Substitutions in a helical minibinder against EspC

The chemical problem at this site is to cover a long, largely helical surface on which leucines, valines and alanines lie among charged side chains. A binder must bury the nonpolar groups without stranding the charges. The target is the excreted virulence factor EspC (type VII ESX diderm) from unclassified Nocardioides, and the binder has 93 residues. Every structure and outcome described here is computed rather than measured.

Target sequence: MVTVAAAAQALTADAERWTGVSEALGKAASAVGGLAVASGDFPSRGSVDTLYPSLMEKVTGLLVSGRNEAKEVSDELLDVKRVITSADENAKASIEQFWDYTF

Starting binder: MRRAVRRVRRIRARAGRRFRDFERELASILRDLRRLSRLARSIPPDSDSFSKLYRSRRALSSAKSSEELEVAVESFFRDVIEVLEELRRGLKR

Modelled complex:
């Protein structure tokens, strides 16, 4: 049995954890950006000259995409929290009226 | 409550699909890291740093909760950055 208050707390906790995921990915993106700044120091080695920038792009792209997705998940969970908090007031009133009136 | 539960399920299902996409891109990144380290001859493929990376990647792929995911993301990308730093140092020689 889950009250709306308990559900709202769980949604908040889950949203905070998804925000943590988003922040972790953003921190990693900044750290990788620092590594890319030094790439011009490499001795030229054919495949290495192509592979290193391509790898940096893949890593950066994944980190940014994951950061944005995790943030979106958090925002959506908080939106569900807002909905159930409002609906719980109306749902409680509805259930009390329903028991009293029609059933 | 039924609509809210369905909405949470949809949010989690979409996140799960993104996890599968994320895992495929992680595998591609790992393959490129190994290829680059062999080409640069800077990090042995059986090094401690690669061993840590493969373990943390498995933890990331296996994460079932947002709490497990948060921990796994931090560990995995910390390990990726360590490998990248070693590689960059080797390439500069």

Each round modifies the best design so far, the incumbent. Substitutions are always in the binder, and three-letter residue names denote the target unless marked otherwise.

Round 1. The substitutions are alanine 15 to valine, beside Trp18, and phenylalanine 77 to isoleucine, against Leu25, Ala28 and Leu63. The variant is predicted to grip more loosely than the incumbent. Valine keeps Trp18, but isoleucine misses Leu63 and nearby packing thins, suggesting that a β-branched side chain fits poorly at 77.

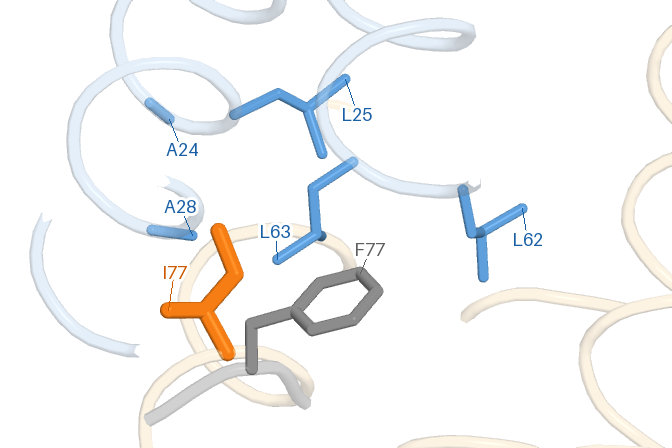
Phenylalanine 77 to isoleucine near Leu25, Ala28 and Leu63, with the old side chain gray, the new one orange and target residues blue. Throughout, dashed lines are the polar contacts of just the one model drawn; only those that persist from model to model count as bonds in the text.

Round 2. Changing arginine 12 to proline and leucine 33 to serine affects a salt bridge with Asp14 and packing on Leu55, respectively. Modelled association deteriorates. Proline finds no stable partner and serine only grazes Leu55. Either loss could matter, and proline may also distort the first helix.

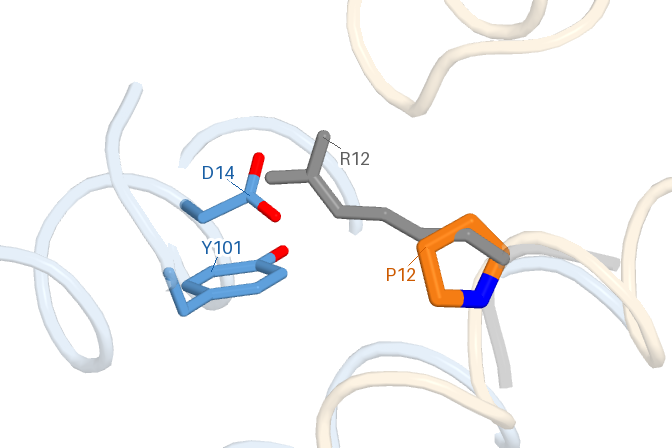
Arginine 12 to proline, with Asp14 and Tyr101.

Round 3. Phenylalanine 22 to leucine, on Leu62, accompanies lysine 92 to glutamate, on Phe42. Predicted binding is flat, and the incumbent stays. Leucine preserves the Leu62 contact, while glutamate's near loss of Phe42 appears tolerable.

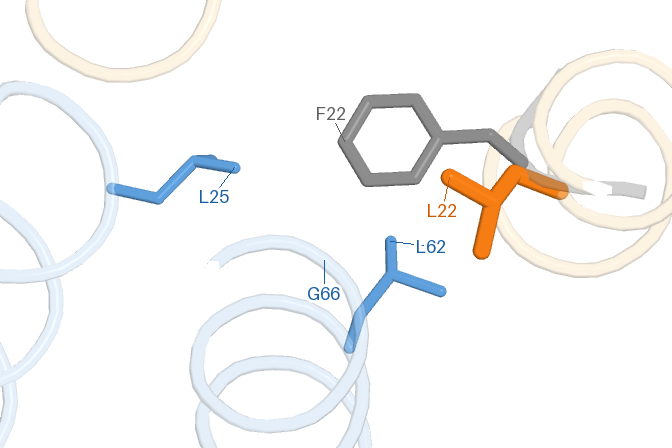
Phenylalanine 22 to leucine, with Leu25, Leu62 and Gly66.

Round 4. Isoleucine 11 to valine alters a residue resting on Glu76 and Leu77, and arginine 93 to asparagine one that brushes Pro43. The computed interface is about as good as the incumbent's. Valine retains both partners and adds Val73, while asparagine has no lasting contact, so little is apparently sacrificed.

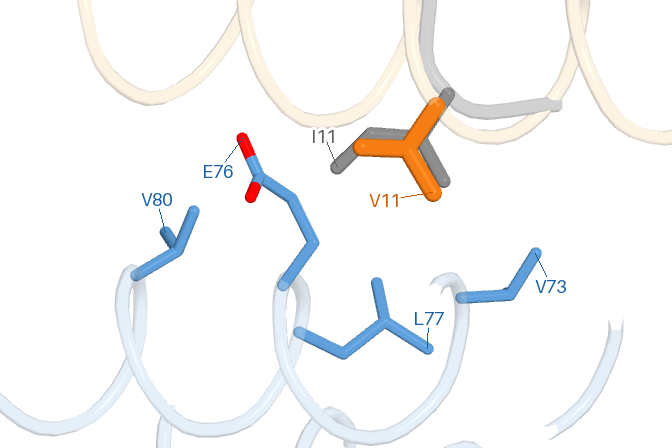
Isoleucine 11 to valine, with Val73, Glu76 and Leu77.

Round 5. Leucine 36 to tyrosine, against Val48, Leu51 and Tyr52, is paired with glutamate 70 to lysine, against Gly20 and Val21. Predicted binding strength persists without gain. Tyrosine keeps the same partners, suggesting room for a ring, while lysine merely skims Arg17.

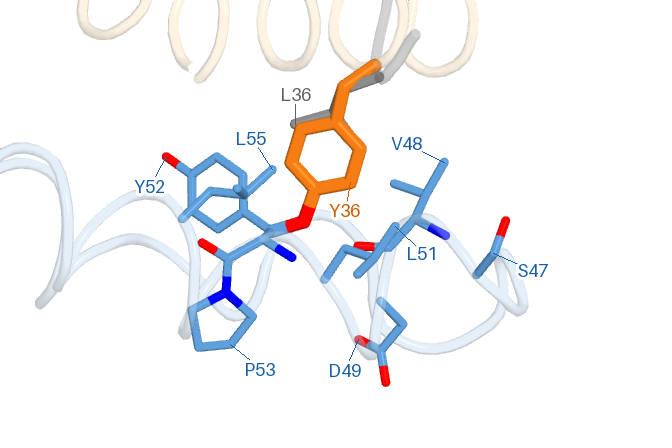
Leucine 36 to tyrosine, with Val48, Leu51 and Tyr52.

Round 6. This round changes arginine 7 to glutamine and leucine 84 to tyrosine. The arginine pairs with Asp79 and touches Val80; the leucine lies on Leu35 and Met56. The expected grip roughly equals the incumbent's. Glutamine keeps only Val80, whereas tyrosine adds Tyr52, Leu55 and a hydrogen bond to the Met56 backbone. Loss and gain may cancel, or both may be minor.

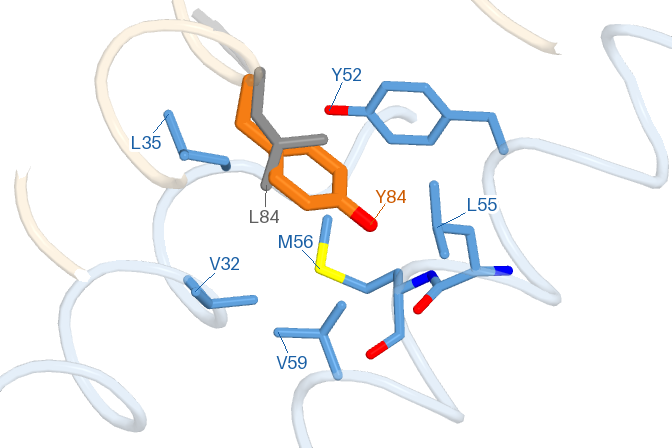
Leucine 84 to tyrosine, with Leu35, Tyr52, Leu55 and Met56.

Round 7. Arginine 18 to leucine, at a salt bridge with Glu69, joins phenylalanine 19 to tyrosine, on Trp18, and leucine 36 to tyrosine, on Val48, Leu51 and Tyr52. Association seems to weaken in the model. Leucine covers Trp18 and Glu69 without compensating the charge, a plausible cost. However, tyrosine 19 brings a hydroxyl to the Trp18 contact and tyrosine 36 shifts toward Leu55, so the cause is unresolved.

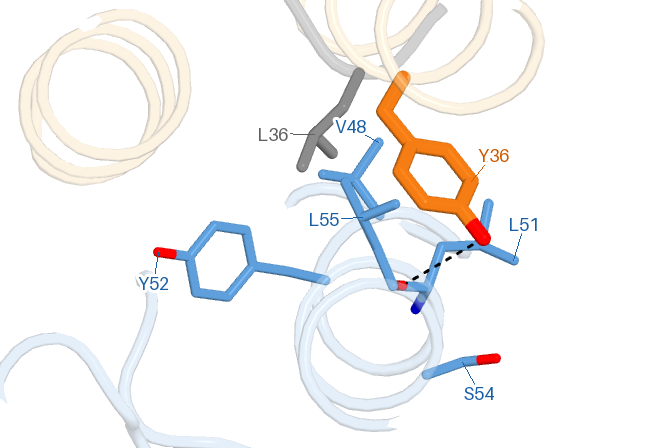
Leucine 36 to tyrosine, with Val48, Leu51, Tyr52 and Leu55.

Round 8. Glutamate 67 to leucine, beside Arg17, comes with leucine 84 to alanine, on Leu35 and Met56. Computed binding is level with the incumbent's. Leucine stays on Arg17, and alanine retains only Met56. Together with round 6, this suggests that size at 84 is not critical.

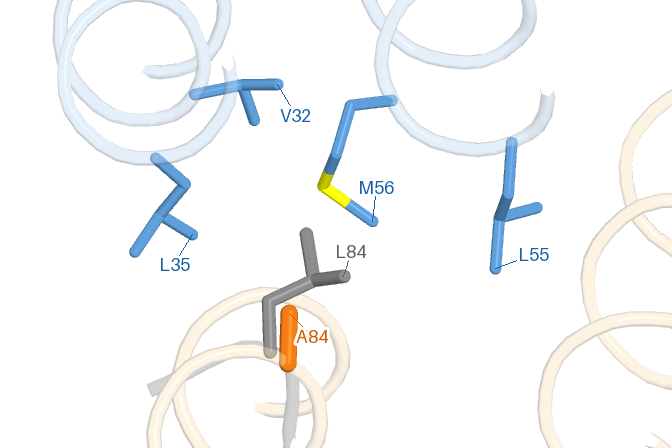
Leucine 84 to alanine, with Leu35 and Met56.

Round 9. The substitutions are arginine 7 to leucine, at Asp79 and Val80, and alanine 15 to histidine, at Trp18. The predicted interface is comparable to the incumbent's. Leucine keeps Val80 and histidine moves to Val73. The Asp79 salt bridge again looks dispensable.

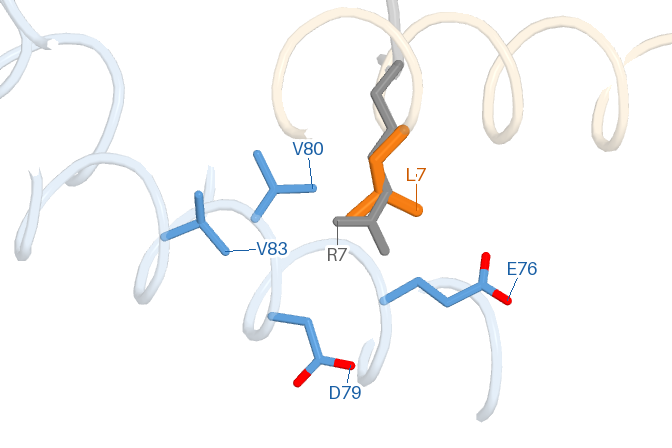
Arginine 7 to leucine, with Asp79 and Val80.

Round 10. Aspartate 32 to glutamate lengthens the partner of Lys58, and glutamate 70 to lysine reverses a charge over Gly20 and Val21. Predicted binding strengthens, and this variant becomes the incumbent. Glutamate keeps the salt bridge and now also packs against Lys58, while lysine keeps both neighbours. The extra reach at 32 may help, since lysine 70 brought no gain in round 5, but neither is tested alone.

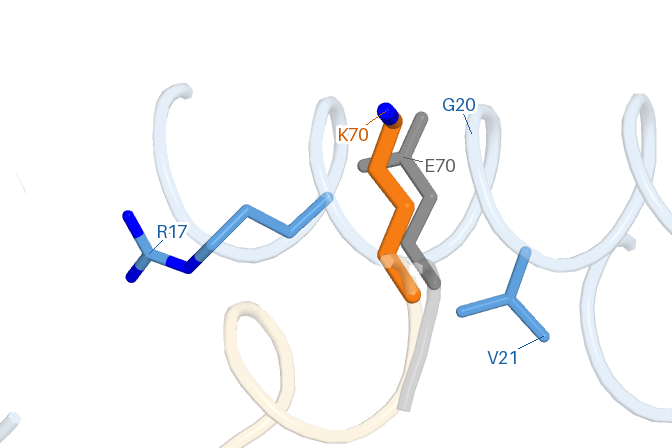
Glutamate 70 to lysine, with Arg17, Gly20 and Val21.

Round 11. Isoleucine 11 to phenylalanine, on Glu76 and Leu77, is combined with phenylalanine 77 to leucine, on Leu25, Ala28 and Leu63, and arginine 88 to asparagine, on Leu35 and Val37. The binder is expected to grip more tightly, and all three carry forward. Phenylalanine adds Val73, leucine trades Leu63 for Ala24, and asparagine packs on Leu35 and Phe42 while hydrogen bonding to Tyr52. Better fit and the new polar bond may both contribute.

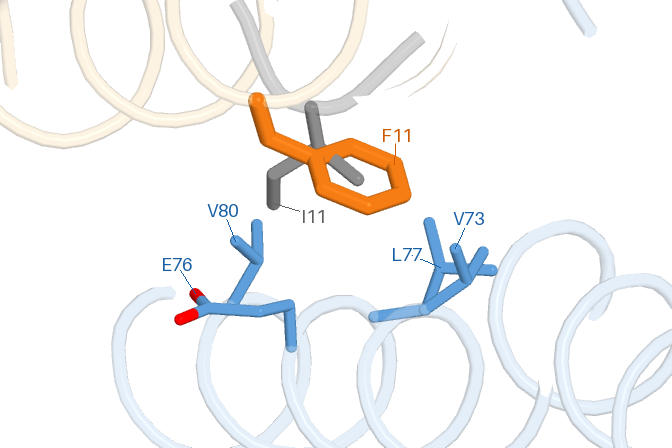
Isoleucine 11 to phenylalanine, with Val73, Glu76 and Leu77.

Round 12. Serine 66 to alanine replaces a hydrogen-bonding partner of Asp14 and Arg17, and leucine 77 to phenylalanine enlarges the residue on Ala24, Leu25 and Ala28. Modelled association deteriorates sharply. Alanine packs on Arg17 and Trp18, the ring leaves Ala24 and reaches Leu62 and Leu63, and the binder's Glu67 and Lys70 lose Arg17. Phenylalanine served in earlier incumbents, so any misfit probably depends on the surrounding substitutions.

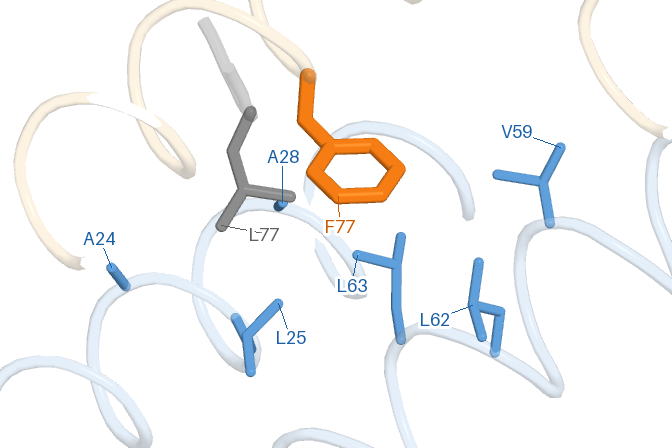
Leucine 77 to phenylalanine, with Ala24, Leu25, Ala28, Leu62 and Leu63.

Round 13. The changes are phenylalanine 22 to tyrosine, on Leu62 and Gly66, leucine 77 to valine, on Ala24, Leu25 and Ala28, and lysine 92 to tyrosine, on Phe42. Predicted binding falls far below the incumbent's. Tyrosine 22 hydrogen bonds to the backbone of Ser65 and Gly66, tyrosine 92 moves to Val37 and Asp41, and valine keeps only Ala28. Poor filling at 77 would echo round 1, though burying a hydroxyl at 22 could also be costly.

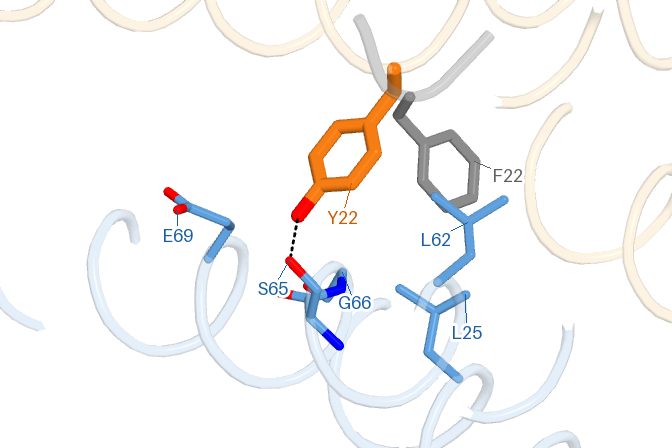
Phenylalanine 22 to tyrosine, with Leu62, Ser65, Gly66 and Glu69.

Round 14. Glutamate 25 to valine, against Leu62, accompanies serine 66 to alanine, at the hydrogen bonds to Asp14 and Arg17. The computed interface is better, making this the new incumbent. Valine covers Leu62 and Ser65, plausibly a better match than a carboxylate for a leucine surface. Alanine packs on Asp14, Arg17 and Phe103, and the binder's Arg12 gains Phe98. Credit cannot be divided, but alanine's presence here points toward phenylalanine 77 as the liability in round 12.

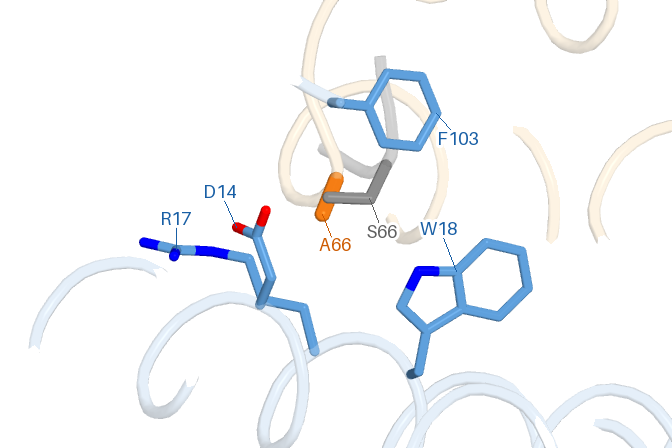
Serine 66 to alanine, with Asp14, Arg17 and Phe103.

Round 15. Arginine 12 to serine alters a residue that lies on Phe98 and pairs with Asp100; isoleucine 29 to tyrosine alters one on Leu62 and Leu63. Predicted binding strength shrinks. The binder shifts on the target, serine hydrogen bonds to the Thr102 backbone, tyrosine spreads over Leu55, Lys58, Val59 and Leu62, and the binder's Val8 loses Ile95 and Phe98. The lost salt bridge or the bulkier ring could be responsible.

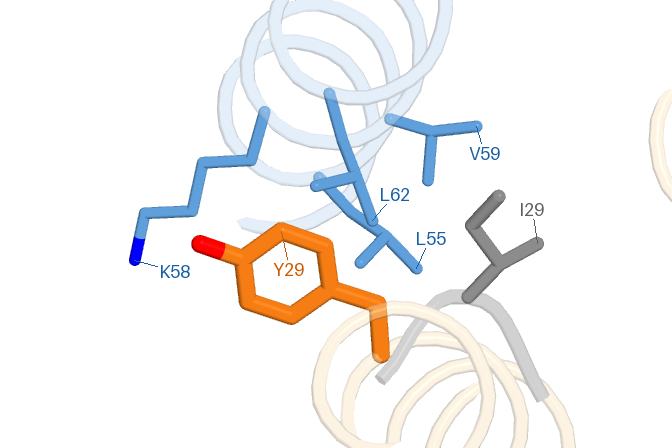
Isoleucine 29 to tyrosine, with Leu55, Lys58, Val59 and Leu62, and the old binder laid onto the new pose.

Round 16. Alanine 4 to lysine, in faint contact with Val83, Ala87, Ala91 and Ile95, is paired with isoleucine 81 to leucine, on Ala28 and Ala31. The expected grip is about the same, so the incumbent remains. Lysine reaches Val83 and hydrogen bonds to Ser86, while leucine exchanges Ala28 for Val32, apparently an even trade.

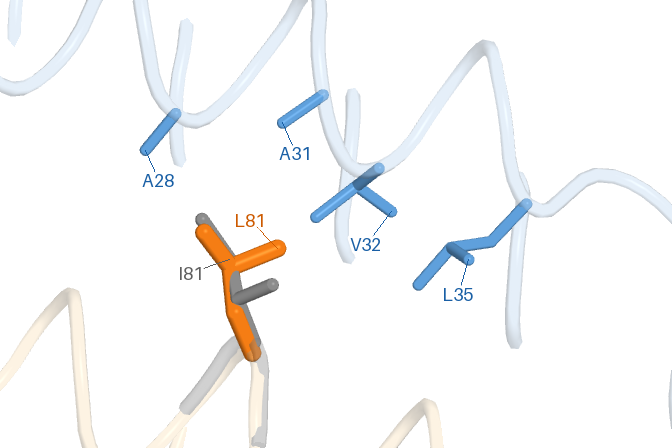
Isoleucine 81 to leucine, with Ala28, Ala31 and Val32.

Round 17. Alanine 4 to valine, at that same loose contact, joins leucine 91 to valine, on Phe42 and Tyr52. Modelled association holds without improving. Valine 4 packs on Val83 and Ile95. Valine 91 keeps both aromatic partners and forms a backbone hydrogen bond to Arg45, suggesting that a smaller aliphatic residue suffices.

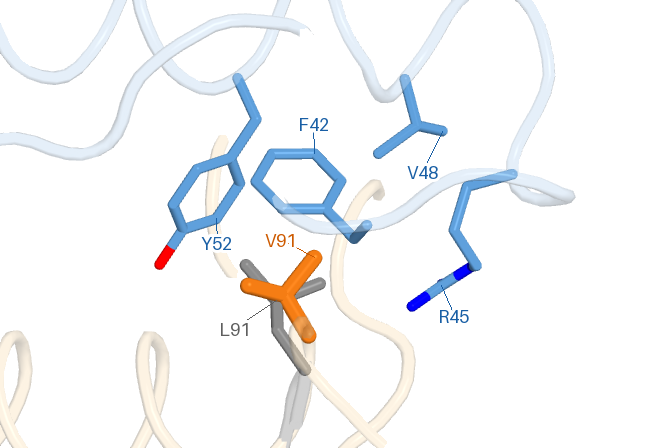
Leucine 91 to valine, with Phe42, Arg45 and Tyr52.

Round 18. The substitutions are methionine 1 to glutamine, on Ala91, and serine 65 to threonine, at the fringe of Phe103. Predicted binding is unchanged against the incumbent. Glutamine makes a backbone hydrogen bond to Asp88 and threonine remains marginal, so both loop positions seem peripheral.

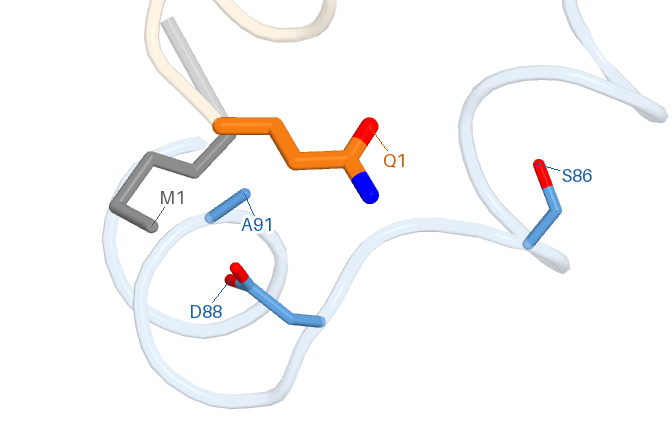
Methionine 1 to glutamine, with Asp88 and Ala91.

The best design overall is that of round 14, predicted to bind far better than the start, with a confidently modelled interface. It carries the binder residues Phe11, Val25, Glu32, Ala66, Lys70, Leu77 and Asn88.

Final binder: MRRAVRRVRRFRARAGRRFRDFERVLASILRELRRLSRLARSIPPDSDSFSKLYRSRRALSSAKSAEELKVAVESFLRDVIEVLEELNRGLKR

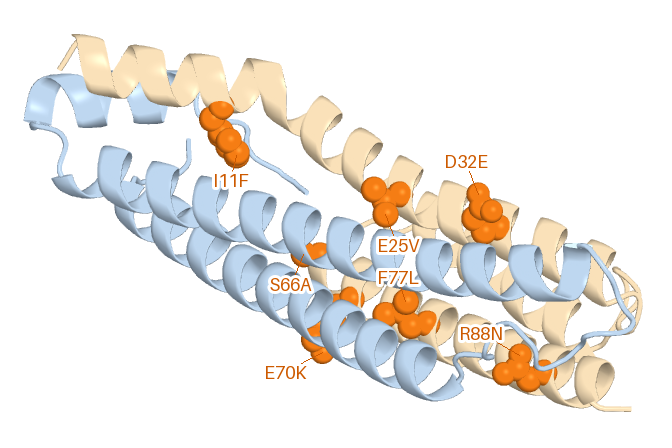
The final complex, with the target pale blue, the binder pale orange and side chains that differ from the start as orange spheres.

The predictions favor a continuous nonpolar face across the binder's first and third helices, although every substitution is judged in combination. That face places phenylalanine 11 on Leu77 and Val80, phenylalanines 19 and 22 on Trp18, valine 25 and isoleucine 29 on Leu62, leucine 33 on Val59, and leucine 77 over Ala24, Leu25 and Ala28, with a small alanine at 66. The favored polar partners are arginine 12 for Asp100, arginine 18 for Glu72 and Glu76, glutamate 32 for Lys58, and asparagine 88 for Tyr52. Binder positions 4, 7 and 84 appear permissive.

The predictions argue against β-branched residues at 77, against restoring phenylalanine there in the later designs, and against losing arginine 12 or 18. More tentatively, they disfavor serine at 33 and tyrosine at 19, 22 or 29. Added contacts alone do not reliably improve predicted binding to this target.